# Refining a nanobody against a chagasin-domain protein

The target was the proteinase inhibitor I42 chagasin domain-containing protein of *Peteryoungia ipomoeae*, possibly just one domain of it: MPLEPEGNFLKTVLVTDADDETLITADLGDVLLVELEENPTTGYRWELTEKGDLPLVTSGFTPPADTAPGAGGLRRFSFDADTAVEHRLIFRLQRAWERPDQFIKSFKVIVRVRDN

The binder was a nanobody with this starting sequence: QVQLVETGGGLVQAGGSLRLSCAASGRTFSTLNIAWFRQAPGTEREFVALILPGGSTTYADSVKGRFVISRDNDKNMAYLQMNSLKSEDTAIYYCGAADSNRRIIIGDSDGYDYWGQGTQVTVSS

Co-folded model of the target and the binder:
Amino acid sequence: MPLEPEGNFLKTVLVTDADDETLITADLGDVLLVELEENPTTGYRWELTEKGDLPLVTSGFTPPADTAPGAGGLRRFSFDADTAVEHRLIFRLQRAWERPDQFIKSFKVIVRVRDN
Amino acid sequence: QVQLVETGGGLVQAGGSLRLSCAASGRTFSTLNIAWFRQAPGTEREFVALILPGGSTTYADSVKGRFVISRDNDKNMAYLQMNSLKSEDTAIYYCGAADSNRRIIIGDSDGYDYWGQGTQVTVSS
């Protein structure tokens, strides 16, 4: 039973490690799913340091499908694109017991939310 | 279907300032992502600055704090104010634009669909 959308198709916009330093366009009402590779056995964890006005809905960690020693998994962050403006998302890979300026990696993306 | 024309290039002494303009025609300017790139002889085209329709900006590290990108959507114009110019800023400066429907790598010229002819900026010591 297909229904034709009225010119907009609400969707999940997947954002991954490959999107570092990119501009991504989403539509109002979309869900943004950010998935970043992480190996929590090292103590390093992706932390959200800037999100603009995007509401963070959920976050969590998904272990690797296999159980190989040293295998990493995915840290996931879900946002609702509920404001038709431009947002900057910044994440840092850091250890909770170290100073925030001792992060070893950053991930940055600009999300433009359109009101179609 | 977008035409871009850069103006404002020229010869300027080191430490000086110059303002580049990018005039757009053919489509509604207010929906375009507008960027400046530059190319010196013997180099690849290098990202300088990006401005989004809502006014958010991003700069290359090499120009941050010295260059200011801006736009005037009513006039279909974008500008690059270049201050504290250095000899390494000598290049042809290009205005580029991307339709907002694409996922683009900000610093990669392949992410931009429309380009102007370029304007030469020469910084003399």

The site combined target strands (residues 13–15, 22–25, 86–88 and alternate positions from 108 to 114) with the loop from Ala18 to Glu21. The binder's CDR3 loop ran along target Glu21 to Thr25, CDR2 faced target Glu86 and Arg88, and CDR1 reached target Arg112. Numbering is sequential along each chain and follows no antibody scheme.

All structures and binding outcomes here were computed, not measured. Each step altered the working design, meaning the best binder so far, and was compared with it.

## Step 1: Arg103→Lys

Binder Arg103, in CDR3, formed a salt bridge with target Asp19, hydrogen-bonded to the backbone of target Leu14 and lay against target Ile24. With lysine, predicted affinity fell sharply, and the change was dropped. The variant could not be placed reliably on the target. Lysine kept the charge, so arginine's longer reach and flat, hydrogen-bonding guanidinium group probably mattered.

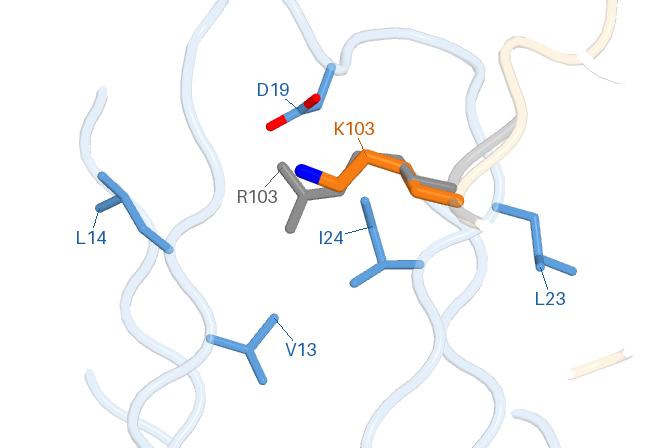
Arg103→Lys is shown near target Leu14, Asp19 and Ile24, with the old side chain gray, the new one orange and target residues blue. Each close-up shows one of several predicted models, with close polar atoms joined by dashes; the discussion ignores those that don't recur across predictions.

## Step 2: Gly107→Lys

Binder Gly107, in CDR3, had no lasting contact with the target. The lysine variant ranked higher and became the working design. Lys107 formed a salt bridge with target Glu21, so the gain likely came from placing a positive charge beside the target's acidic loop.

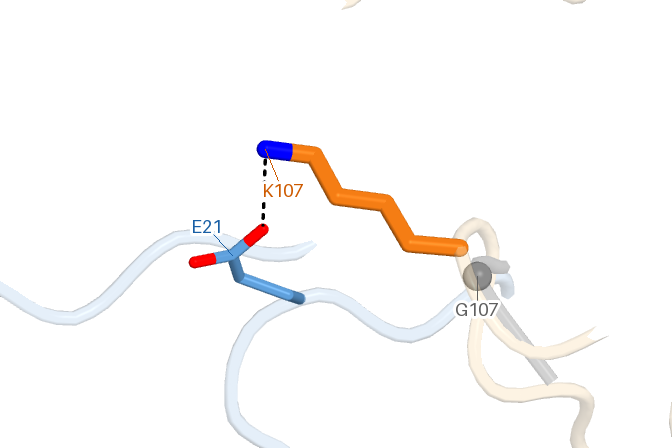
Gly107→Lys is shown with target Glu21.

## Step 3: Ala98→Val

Binder Ala98, at the base of CDR3, made no regular target contact. Valine gave a far poorer predicted binder and was discarded. No dependable binding geometry emerged, and the contacts offered no explanation. The branched side chain may have crowded the loop's base.

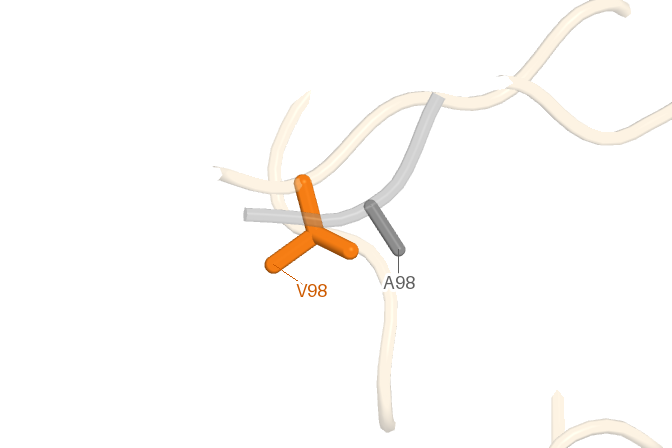
Ala98→Val is shown, with no target residue near enough to draw.

## Step 4: Asn101→Tyr and Arg102→Ser

In the working design's CDR3, Asn101 only grazed target Thr25 and Arg114, and Arg102 brushed target Leu23. The pair of changes scored far below that design and was rejected.

The modelled binder shifted, bringing Tyr101 against target Pro40, Arg45, Phe61 and Arg75, and Ser102 near target Ser59 and Gly60. Binder Ser56 and Arg103 lost their backbone hydrogen bonds involving target Glu86 and Leu14, respectively. The new contacts apparently did not compensate, though neither change could be blamed individually.

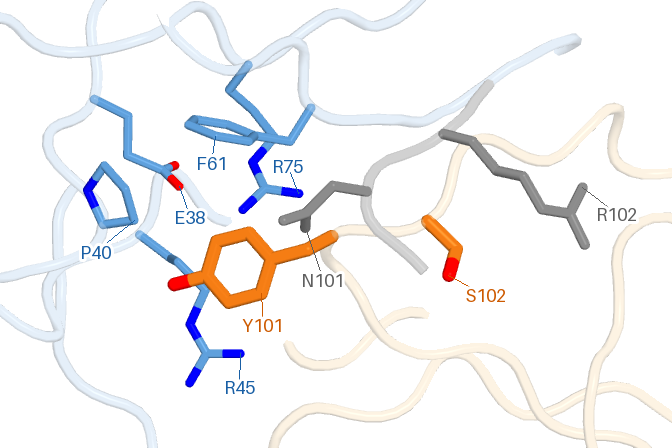
Asn101→Tyr and Arg102→Ser are shown near target Pro40, Arg45, Phe61 and Arg75, with the old binder laid onto the new pose.

## Step 5: Asn101→Asp and Ile105→Lys

Binder Asn101 sat at the fringe of target Thr25 and Arg114, while Ile105, also in CDR3, rested on target Thr22. The predicted effect was positive, and both changes entered the working design.

Asp101 remained peripheral, whereas Lys105 hydrogen-bonded to the backbone of target Ala18. Binder Thr31 lost its hydrogen bond with target Arg112. Lysine plausibly suited the acidic loop and aspartate the nearby arginine, but this step could not separate their effects.

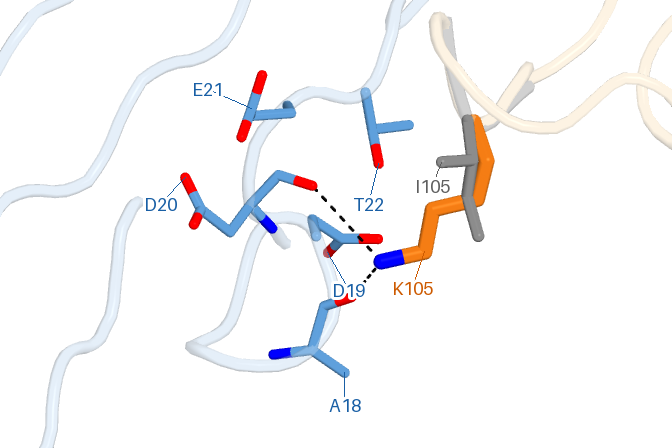
Ile105→Lys is shown beside target residues Ala18 to Thr22.

## Step 6: Lys105→Asn

Binder Lys105 reached the backbone of target Ala18. Replacing it with asparagine lowered predicted affinity, so lysine stayed. Asn105 lost that hydrogen bond and only skimmed target Asp20, Glu21 and Thr22. This suggested that length, positive charge or both were useful here.

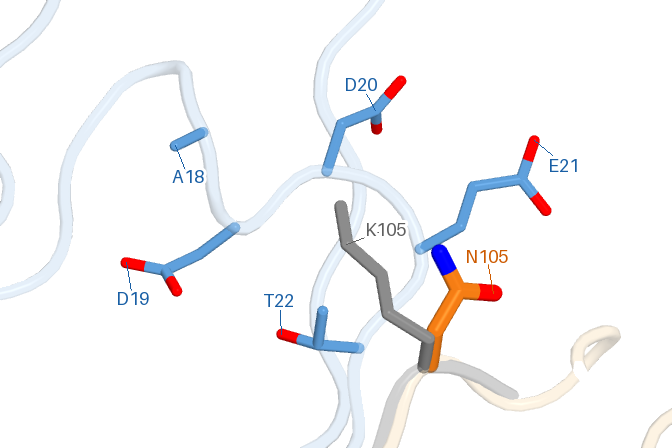
Lys105→Asn is shown beside target residues Ala18 to Thr22.

## Step 7: Phe29→Leu

Binder Phe29, in CDR1, had no persistent target contact. The leucine variant ranked about level with the working design and was not adopted. Leu29 did not engage the target either, consistent with a tolerated hydrophobic swap outside the interface.

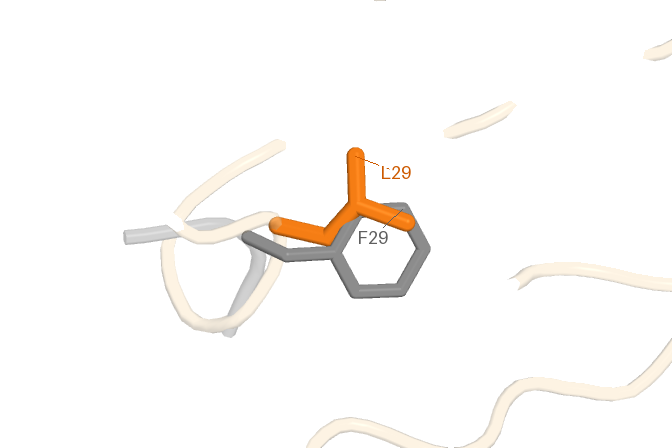
Phe29→Leu is shown, with no target residue within drawing range.

## Step 8: Ile104→His

Binder Ile104, in CDR3, lay against target Leu23, and their backbones were hydrogen-bonded. Histidine made a poorer predicted binder, and isoleucine was retained. His104 preserved both interactions, so lost contacts did not explain the result. Its polar ring may simply have been a worse partner for leucine.

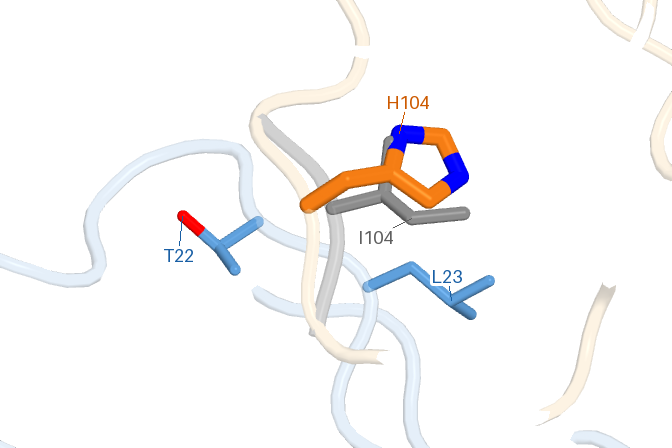
Ile104→His is shown with target Thr22 and Leu23.

## Step 9: Pro53→Phe and Thr57→Met

In CDR2, binder Pro53 leaned on target Arg112, and Thr57 made a backbone hydrogen bond to target Arg88. The predicted effect was strongly negative, and neither change was kept.

Both contacts survived, and Phe53 added packing and a backbone hydrogen bond with target Glu86. Binder Leu52 reached target Ile110, while binder Ser56 stopped packing against target Glu86. These differences hardly accounted for so large a drop. Losing proline's rigidity might have contributed, but neither change was tested alone.

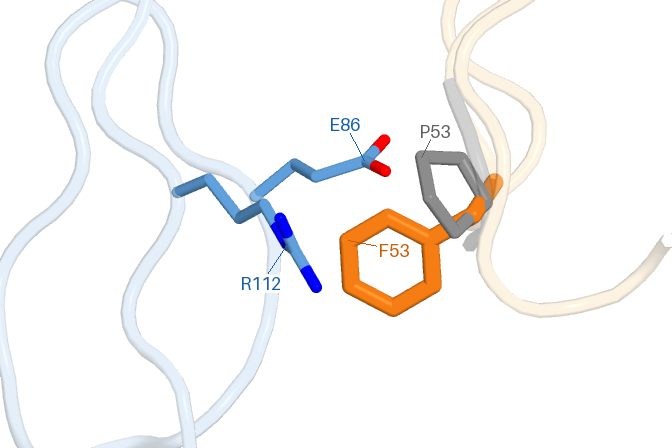
Pro53→Phe is shown with target Glu86 and Arg112.

## Step 10: Asp101→Ser

Binder Asp101 made only glancing contact with target Thr25 and Arg114. Predicted affinity was essentially unchanged with serine, and aspartate remained. Ser101 was similarly peripheral, although binder Thr58 lost its hydrogen bond to target Arg88. The negative charge seemed dispensable, pointing toward Lys105 as the likelier contributor in step 5.

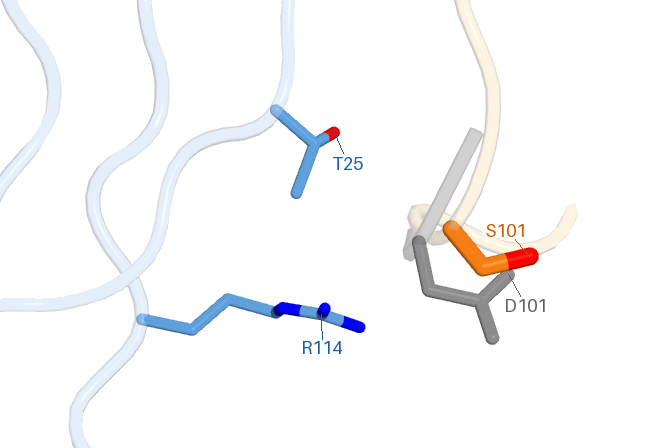
Asp101→Ser is shown with target Thr25 and Arg114.

## Step 11: Asp101→Gly and Arg103→Ile

Binder Asp101 lay at the interface's edge, while Arg103 bonded to target Asp19 and the Leu14 backbone and contacted target Thr22 and Ile24. This variant ranked far lower and was set aside. Its position on the target was uncertain. Losing arginine was the likelier cause, given step 1, though glycine could also have loosened the loop.

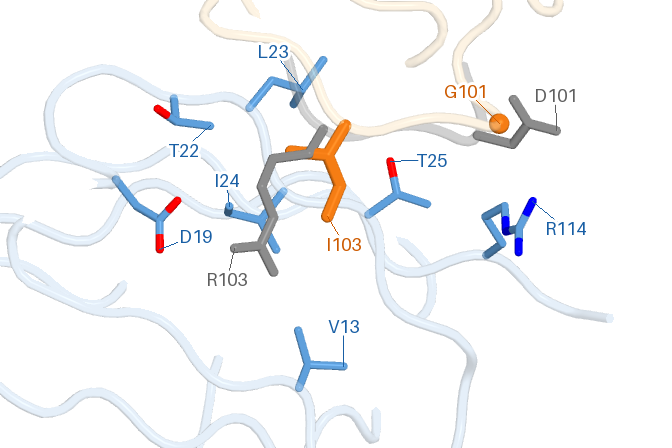
Arg103→Ile and Asp101→Gly are shown near target Asp19, Ile24, Thr25 and Arg114, with the variant laid onto the earlier design's pose.

## Step 12: Leu52→Pro and Ile106→Pro

Binder Leu52, in CDR2, contacted target Leu23 and Glu86. Binder Ile106, in CDR3, nestled among target Glu21, Thr22, Leu23 and Ile110, pairing its backbone with that of Glu21. Predicted affinity fell steeply, and the working design stood.

Pro52 retained only target Glu86, and Pro106 scarcely reached target Glu21. Binder Lys107 also stopped packing on target Glu21, and binder Thr58 lost its bond to target Arg88. Proline cannot donate a backbone hydrogen bond, which probably hurt at 106, but either change could have contributed.

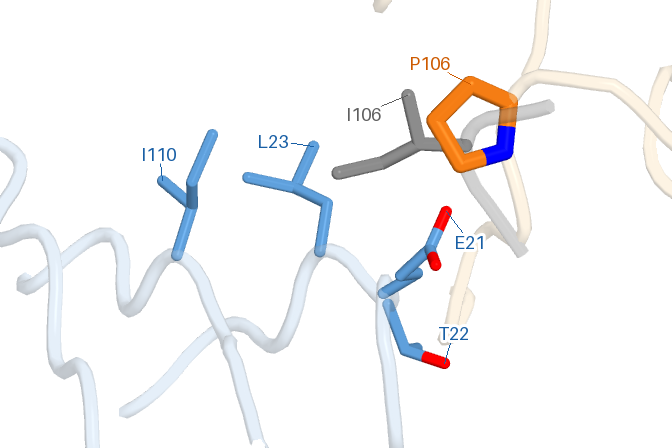
Ile106→Pro is shown with target Glu21, Thr22, Leu23 and Ile110.

## Step 13: Ser56→Leu

Binder Ser56, in CDR2, sat against target Glu86, hydrogen-bonding through both backbone and side chain. The leucine variant scored above the working design and replaced it.

Leu56 kept the backbone bond and spread across target Glu86, His87, Arg88 and Ile110. Binder Thr58 traded its bond to target Arg88 for contact with target Ile110, and binder Leu52 left target Leu23. Broader packing, including against the nonpolar stretches of charged side chains, likely outweighed the lost hydrogen bonds.

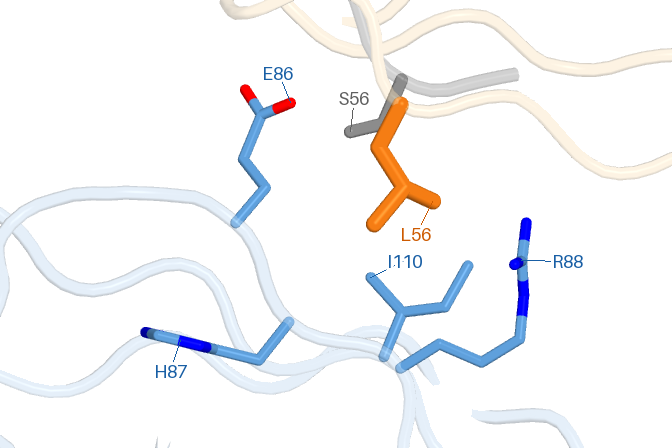
Ser56→Leu is shown with target Glu86, His87, Arg88 and Ile110.

## Step 14: Thr57→Ser

Binder Thr57 held target Arg88 through a backbone hydrogen bond. Serine had no clear predicted effect and was not carried forward. The bond persisted, suggesting that threonine's methyl group added little.

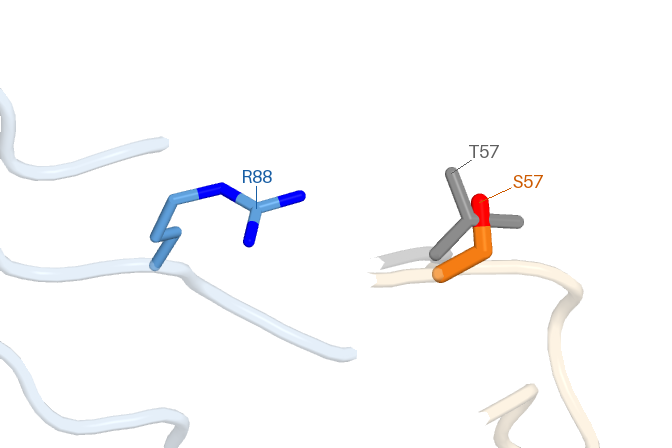
Thr57→Ser is shown with target Arg88.

## Step 15: Thr28→Ser and Ser100→Ala

Neither binder Thr28, in CDR1, nor Ser100, in CDR3, consistently touched the target in the working design. The variant scored about the same, so both original residues stayed.

Ser28 remained uninvolved, while Ala100 met target Arg112. Binder Asp101 formed a salt bridge with that arginine, and binder Leu52 gained contact with target Leu23 and Ile110. Added contacts evidently did not guarantee a better prediction.

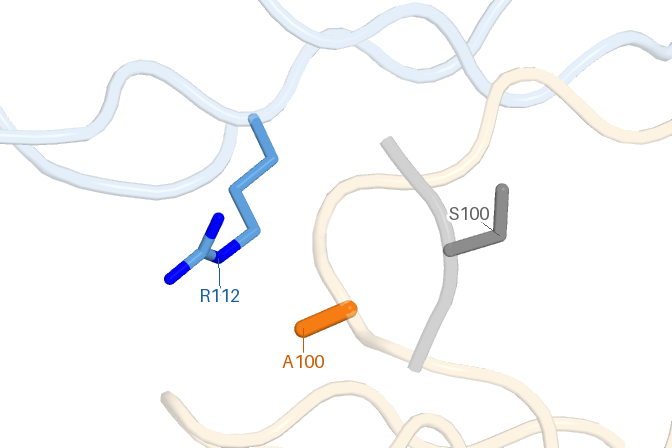
Ser100→Ala is shown with target Arg112, with the old binder laid onto the new pose.

## The resulting design

The best design came from step 13 and carried Ser56→Leu, Asn101→Asp, Ile105→Lys and Gly107→Lys: QVQLVETGGGLVQAGGSLRLSCAASGRTFSTLNIAWFRQAPGTEREFVALILPGGLTTYADSVKGRFVISRDNDKNMAYLQMNSLKSEDTAIYYCGAADSDRRIKIKDSDGYDYWGQGTQVTVSS

It ranked far higher than the starting nanobody, with a confidently predicted interface. In this model, binder Asp101 formed a salt bridge with target Arg114, while binder framework Lys64 lay near the like-charged target Lys108.

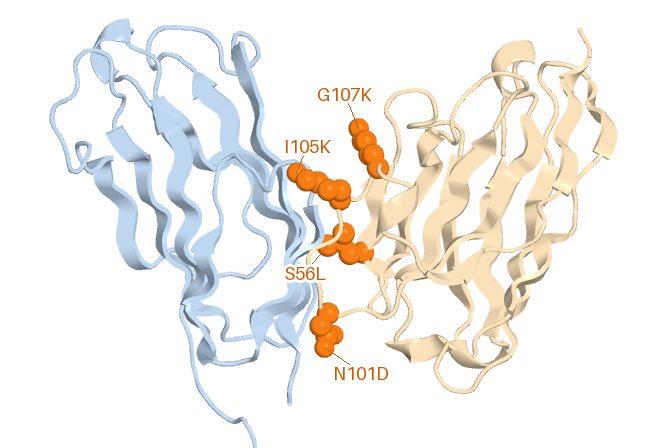
The whole final complex is shown with the target pale blue, the binder pale orange and side chains that differ from the start as orange spheres.

## What this target wants from a binder

The predictions favored a CDR3 that paired backbones with target Glu21 and Leu23, with hydrophobic isoleucines at binder positions 104 and 106. Around the target's acidic loop they favored positive side chains: specifically arginine at 103, facing Asp19, and lysines at 105 and 107, reaching Ala18 and Glu21. In CDR2 they favored leucine at 56, covering target Glu86 to Arg88 and Ile110, alongside backbone hydrogen bonds to Glu86 and Arg88.

Binder positions 28, 29, 57, 100 and 101 tolerated the modest swaps tried. The predictions argued against replacing Arg103, enlarging Ala98 to valine, or putting histidine at 104 or asparagine at 105. They also disfavored prolines at 52 and 106, Phe53 with Met57, and Tyr101 with Ser102, although these were tested only as pairs.